# Mutations in a nanobody designed against ester cyclase

Target, ester cyclase from Actinomycetota (possibly a single domain): MLEAFVAEDVVEHQRGNSPGLDGVKAVANVLHRWMSDFSLTVEDVVVAGDVVWTRNRARGINTGSVMGLAPTNQPLEVDVFDVGRFENDKMVEHWGVADQLGLLLQVGFDPRTAGRQRA

Starting nanobody, numbered sequentially rather than by an antibody scheme: QVQLQESGGGSVQAGGSLTLSCAASGYTLAVHIVGWFRQAPGKENEGVAAIGFTGRQKTYADSVKGRFTISRDNAKDTVYLRMNSLKPEDTAIYYCASRPPLIGPDSAPAYWGQGTQVTVSS

The predicted pose of the binder on its target:
Amino acid sequence: MLEAFVAEDVVEHQRGNSPGLDGVKAVANVLHRWMSDFSLTVEDVVVAGDVVWTRNRARGINTGSVMGLAPTNQPLEVDVFDVGRFENDKMVEHWGVADQLGLLLQVGFDPRTAGRQRA
Amino acid sequence: QVQLQESGGGSVQAGGSLTLSCAASGYTLAVHIVGWFRQAPGKENEGVAAIGFTGRQKTYADSVKGRFTISRDNAKDTVYLRMNSLKPEDTAIYYCASRPPLIGPDSAPAYWGQGTQVTVSS
């Protein structure tokens, strides 16, 4: 049923995501490799014409390696913002961003201080 | 304060018809994709039908195609499932669920109703 609401050739603007419907599926596979008990809940939504904006919360247990780091086996919780443009109820264009700093801090990496630790 | 409520369930003889309603309060369905799901005793939850937020895109499970029709009335924040030619196999608790049209990894619906029983006797 999901494929009925996403265009096969959906245009993806989020850096790190692959284009098309296959790219949407690939993101799901990565998230499931990073964590168990994964869930994504919609916290807020706004519609402006054919464009939909959502604030979402992703949750899970960090049981897989994230960006080469050892699993913490602790809960992860990350805000995720998505924007989609729709034609005839199908998403044809997507933008998105996640709280990547918050994610990295939770898995034990602070990029704001990593250079100082080496110095 | 945010609610999604099914109604219209009941008992019917095989070959009969029922129309289920799914009404939202505390938010508008006009921006949500809405789906109907069912769970028969001892079975897993099954997607039955879904409708896009404008009503133009509709999908159905193979087991109900040609018998069930999903529709929406956004002015009333209500989605309907018209069920014709009902079979004993359609006996289940029917749930509606809604989410905004953006599709996330596991696509779990954001809001669920409490369910309405449909019983189809031979």

All structures here are modeled, and every effect on binding is a prediction that has not been tested by experiment.

Round 1. The binder mutations I33W+P100Q give a predicted loss against the starting design. They enlarge a CDR1 side chain and replace a rigid CDR3 proline with a polar residue. Neither design can be placed reliably on the target, so contacts cannot explain the result. Both mutations are dropped.

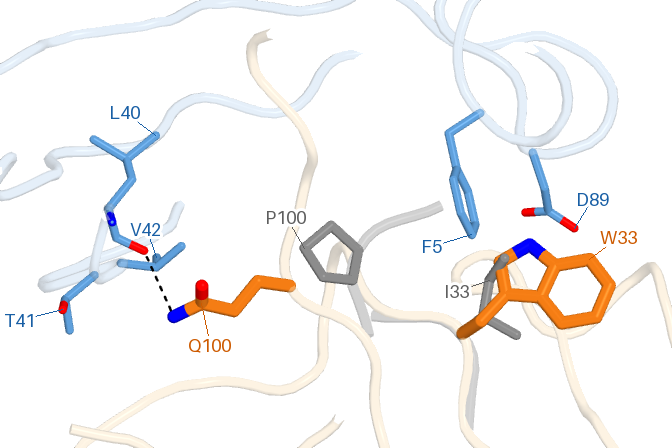
I33W+P100Q near target F5, L40, T41, V42 and D89, with the old binder laid onto the new pose, old side chains gray, new ones orange and target residues blue. Dashes in these pictures mark polar contacts in a single prediction; the text goes by what most predictions agree on, which may be fewer bonds.

Round 2. P101F+L102E also ranks worse than the start, which remains the running best. CDR3 receives an aromatic ring and a negative charge, but the binding mode is still uncertain, and neither mutation can be singled out.

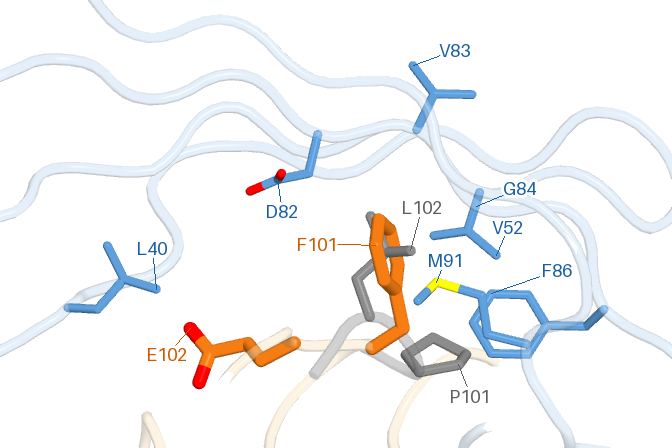
P101F+L102E near target L40, V52, D82, F86 and M91.

Round 3. R99I brings a predicted gain and becomes the running best. The binder now has a credible placement, with its CDR3 residue I99 against target L2. A compact hydrophobic side chain probably suits this helical leucine better than a long, charged arginine does.

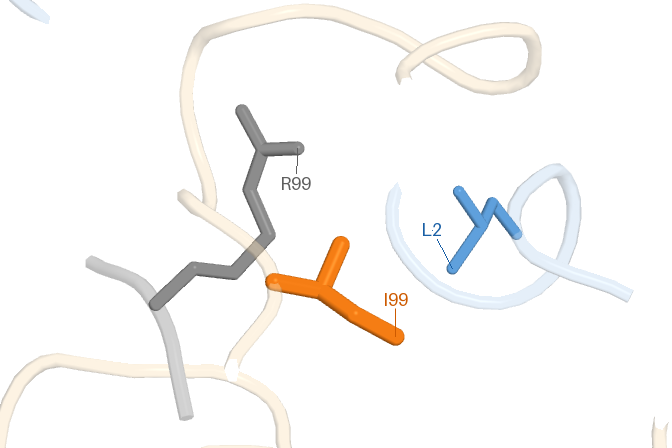
R99I beside target L2.

Round 4. For F53M+R56S, in CDR2, the predicted effect is positive, and both are kept. Binder F53 rests on target F86, whereas M53 also reaches V52 and makes a backbone hydrogen bond to D89. Like the arginine it replaces, binder S56 lies against target N88 and bonds to D89 through its backbone. Its hydrogen bond to N88 now goes to that residue's backbone, and it adds another to D89. Binder Q57 loses a bond to the backbone of target A4. A flexible methionine and a small hydroxyl may fit the loop more closely around D89, though their shares are unresolved.

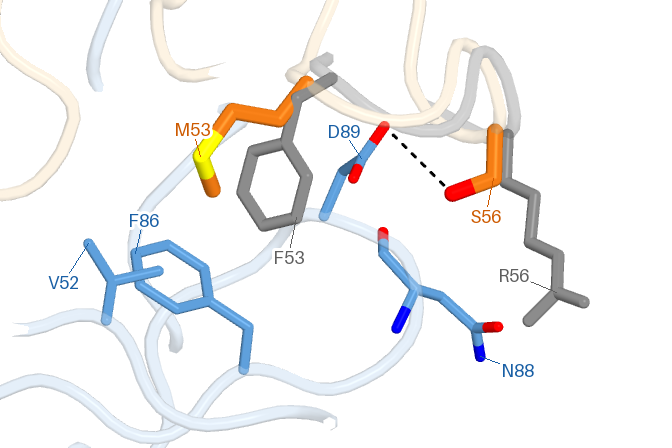
F53M+R56S with target V52, F86, N88 and D89.

Round 5. I51E+Y111F ranks worse and is discarded. Binder position 51 grazes target F5 with either side chain, while position 111 loses its marginal contact with target V42. These small shifts explain little, though a charge at a formerly hydrophobic position may be costly.

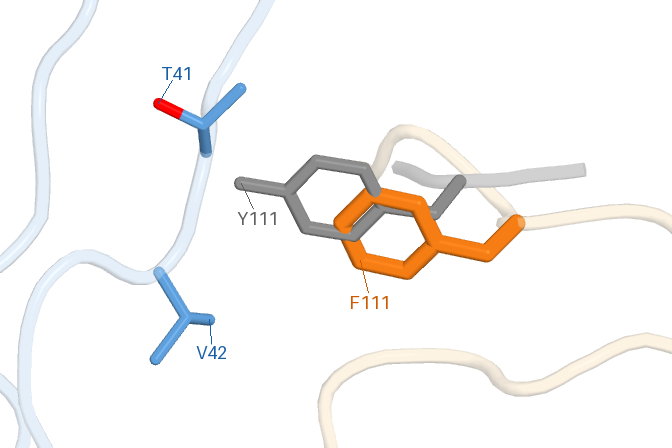
Y111F near target T41 and V42.

Round 6. Y27V+T54N leaves the ranking about level, so the running best stands. Binder position 27 gives up a faint contact with target V45. Binder N54 retains the backbone bond to target D89 but lacks the threonine's additional hydrogen bond and packing, which appear dispensable in this pairing.

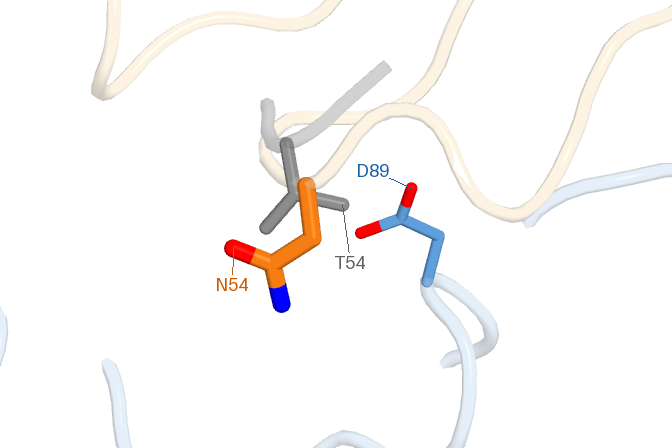
Binder T54N beside target D89.

Round 7. With Y27F+I51V the predicted effect is roughly neutral, and neither is adopted. The light contact between binder position 27 and target V45 again disappears, and binder V51 skims target F5 as the isoleucine does. Binder Q57 recovers its bond to the backbone of target A4, without evident net benefit.

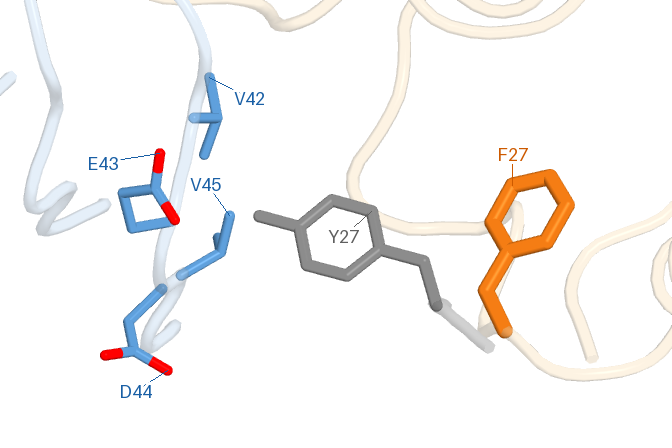
Y27F near target V42, E43, D44 and V45.

Round 8. I51Y+S56K produces a large predicted loss and is rejected. In the running best, binder I51 only brushes target F5, while S56 hydrogen-bonds to target N88 and D89. The mutant has no dependable docking. Two larger side chains may crowd CDR2, although the earlier arginine at position 56 argues against length there as the sole cause.

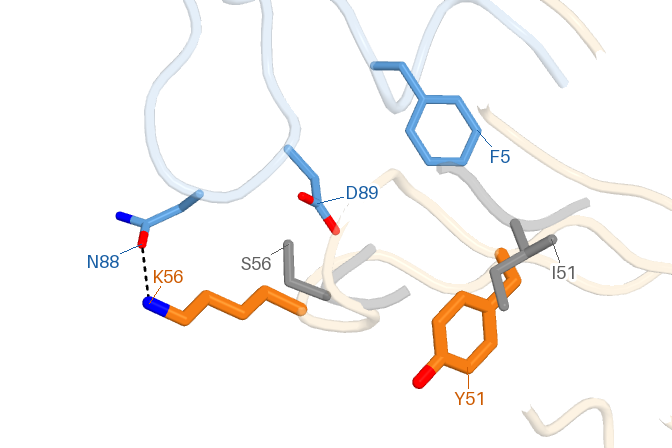
I51Y+S56K with target F5, N88 and D89.

Round 9. I33W+Q57M ranks far worse, leaving the running best in place. Before the change, both binder residues lie against target F5, and Q57 also contacts A4 and D89, bonding to the latter through its backbone. Afterward, the model cannot position the binder with confidence. Tryptophan may be too bulky beside F5, which would agree with round 1, but I33W is not isolated in either round.

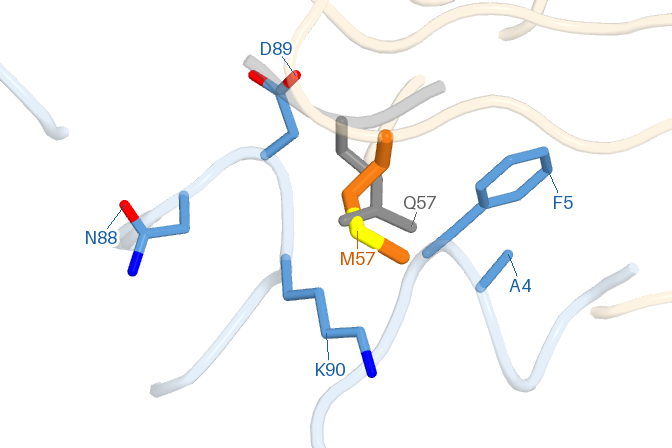
Q57M among target A4, F5, N88, D89 and K90.

Round 10. L102V+I103L, in CDR3, yields a predicted gain and is carried forward. Binder L102 sits on the target strand residues T54, D82, V83, G84 and F86, and V102 keeps these while adding V52. Binder position 103 moves from target L2 to F5 and V6. Both mutations preserve hydrophobic character, so the pair's advantage probably lies in shape.

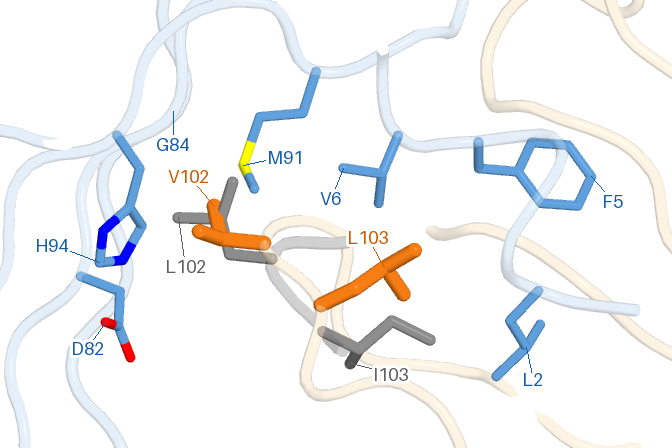
L102V+I103L with target L2, F5, V6, D82 and G84.

Round 11. The predicted effect of S107P is negative, and the serine stays. Proline turns a glancing contact with target L2 into firmer packing, and binder L103 picks up target V24, M91 and H94. However, binder M53 and V102 both lose target V52, and V102 also loses V83. The constrained proline backbone may reshape CDR3 at the expense of its fit on the strands.

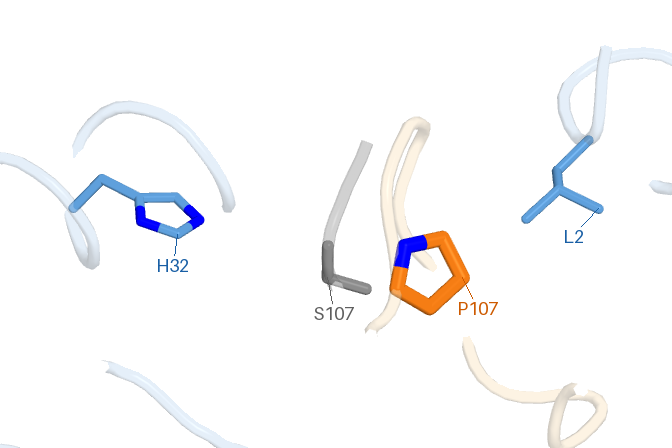
S107P near target L2 and H32.

Round 12. T59L+S107I ranks worse and is set aside. Binder L59 keeps target A4 and F5 but loses M1, while I107 leaves the edge of L2 to rest on target A28 and F38. Binder H32 and Y111 gain packing on target V42 and T41, respectively. With these additions, the contacts offer no clear explanation for the loss.

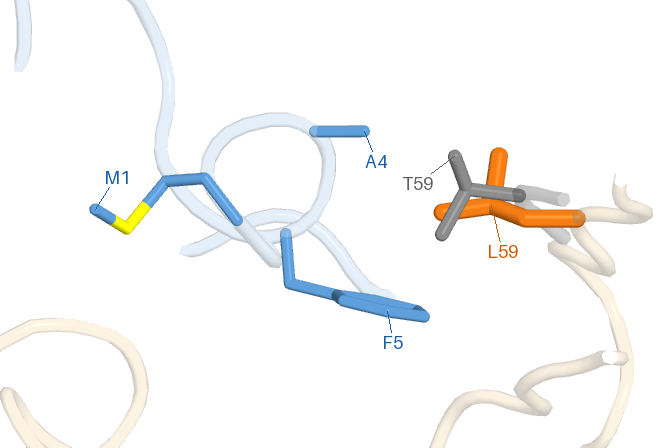
T59L with target M1, A4 and F5.

Round 13. Q57L+D106Y ranks better and becomes the running best. Binder D106 hardly reaches target H32, whereas Y106 lies across the target's helical residues E3, L21, V24, K25 and A28. Binder L57 exchanges target A4 for K90, retaining F5, D89 and the backbone bond. Elsewhere, binder L103 gains target D82 and P105 gains target V6, while binder V31 loses target V47 and T59 loses target M1 and A4. An aromatic ring covering aliphatic surface is a plausible source of the predicted gain, but the leucine may contribute too.

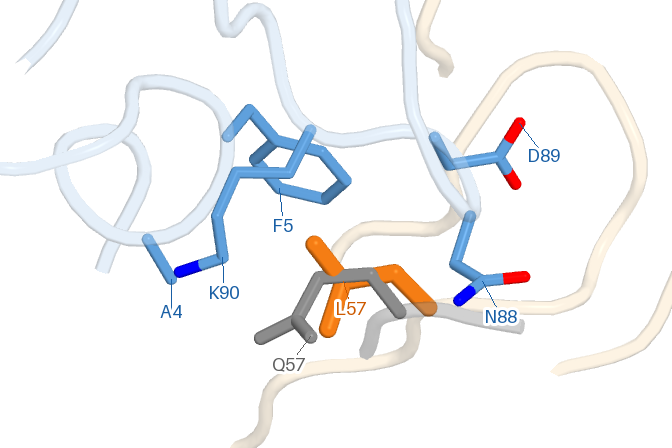
Q57L among target A4, F5, N88, D89 and K90.

Round 14. L57S+P100I has a strongly negative predicted effect and is not kept. Binder S57 holds on to target F5 and D89 but loses K90. It bonds to the backbone of target N88, while binder S56 ceases to do so. Binder position 100 contacts target V42 either way, and binder V31 and T59 regain the contacts lost in round 13. These modest changes do not account for so large a loss. Reduced hydrophobic surface at 57 or a more flexible CDR3 could be responsible.

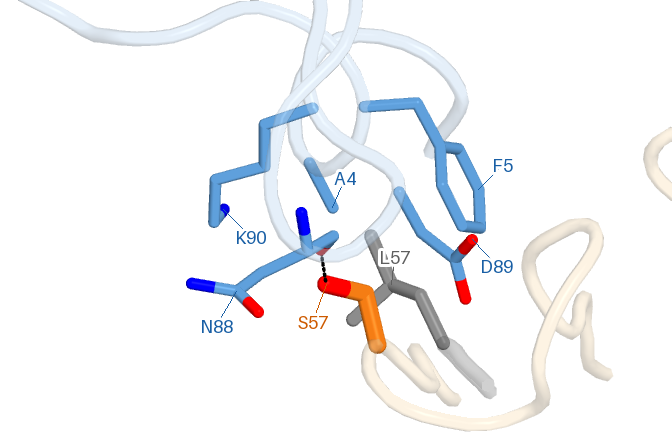
L57S among target A4, F5, N88, D89 and K90.

Round 15. A108E makes no appreciable difference to the ranking, and the alanine is retained. Either side chain only grazes target F38 and L40, suggesting a peripheral position where a charge can remain in solvent.

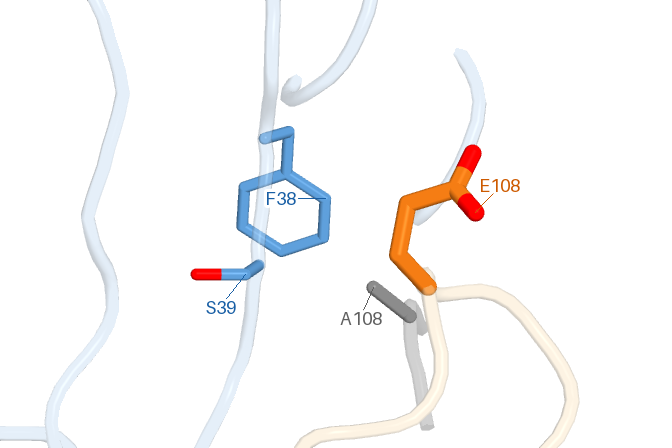
A108E near target F38 and S39.

The best design overall comes from round 13 and carries F53M+R56S+Q57L+R99I+L102V+I103L+D106Y. It ranks far better than the start, and its interface is predicted with moderate confidence.

Final nanobody: QVQLQESGGGSVQAGGSLTLSCAASGYTLAVHIVGWFRQAPGKENEGVAAIGMTGSLKTYADSVKGRFTISRDNAKDTVYLRMNSLKPEDTAIYYCASIPPVLGPYSAPAYWGQGTQVTVSS

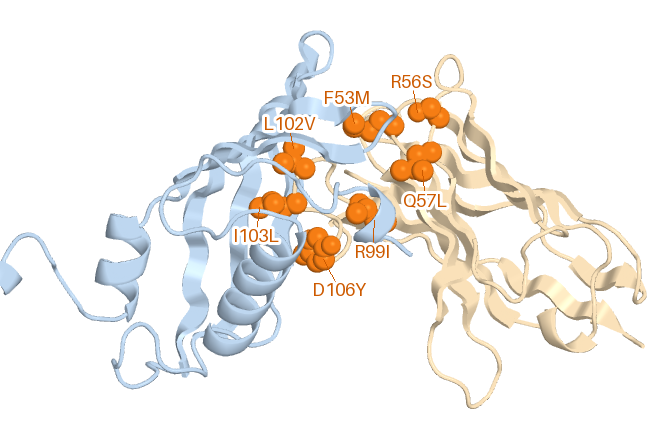
The whole final complex, with the target pale blue, the binder pale orange and side chains that differ from the start as orange spheres.

Against this target, the predictions favor a largely hydrophobic CDR3. Binder I99 covers target L2, and this is the only gain traced to a single mutation. A compact aliphatic residue at binder position 102 fits the target strands around V52 and F86, alongside a leucine at 103, which in the final model meets target L40 and D82. An aromatic residue at 106 spans the target's helical surface around L21, V24 and A28.

In CDR2, the predictions favor backbone hydrogen bonds from binder residues 53 to 57 to target D89, with a flexible hydrophobic side chain at 53, a small hydroxyl at 56 and leucine at 57. Binder I33, A50, L57 and T59 together cover target F5.

The predictions disfavor proline at binder position 107. On the weaker evidence of paired mutations, they also disfavor tryptophan at 33, charge or bulk at 51, lysine at 56, serine at 57, charge at 102 and replacement of P100. Added contacts alone do not ensure a predicted gain, particularly when existing packing on the target's strands is given up.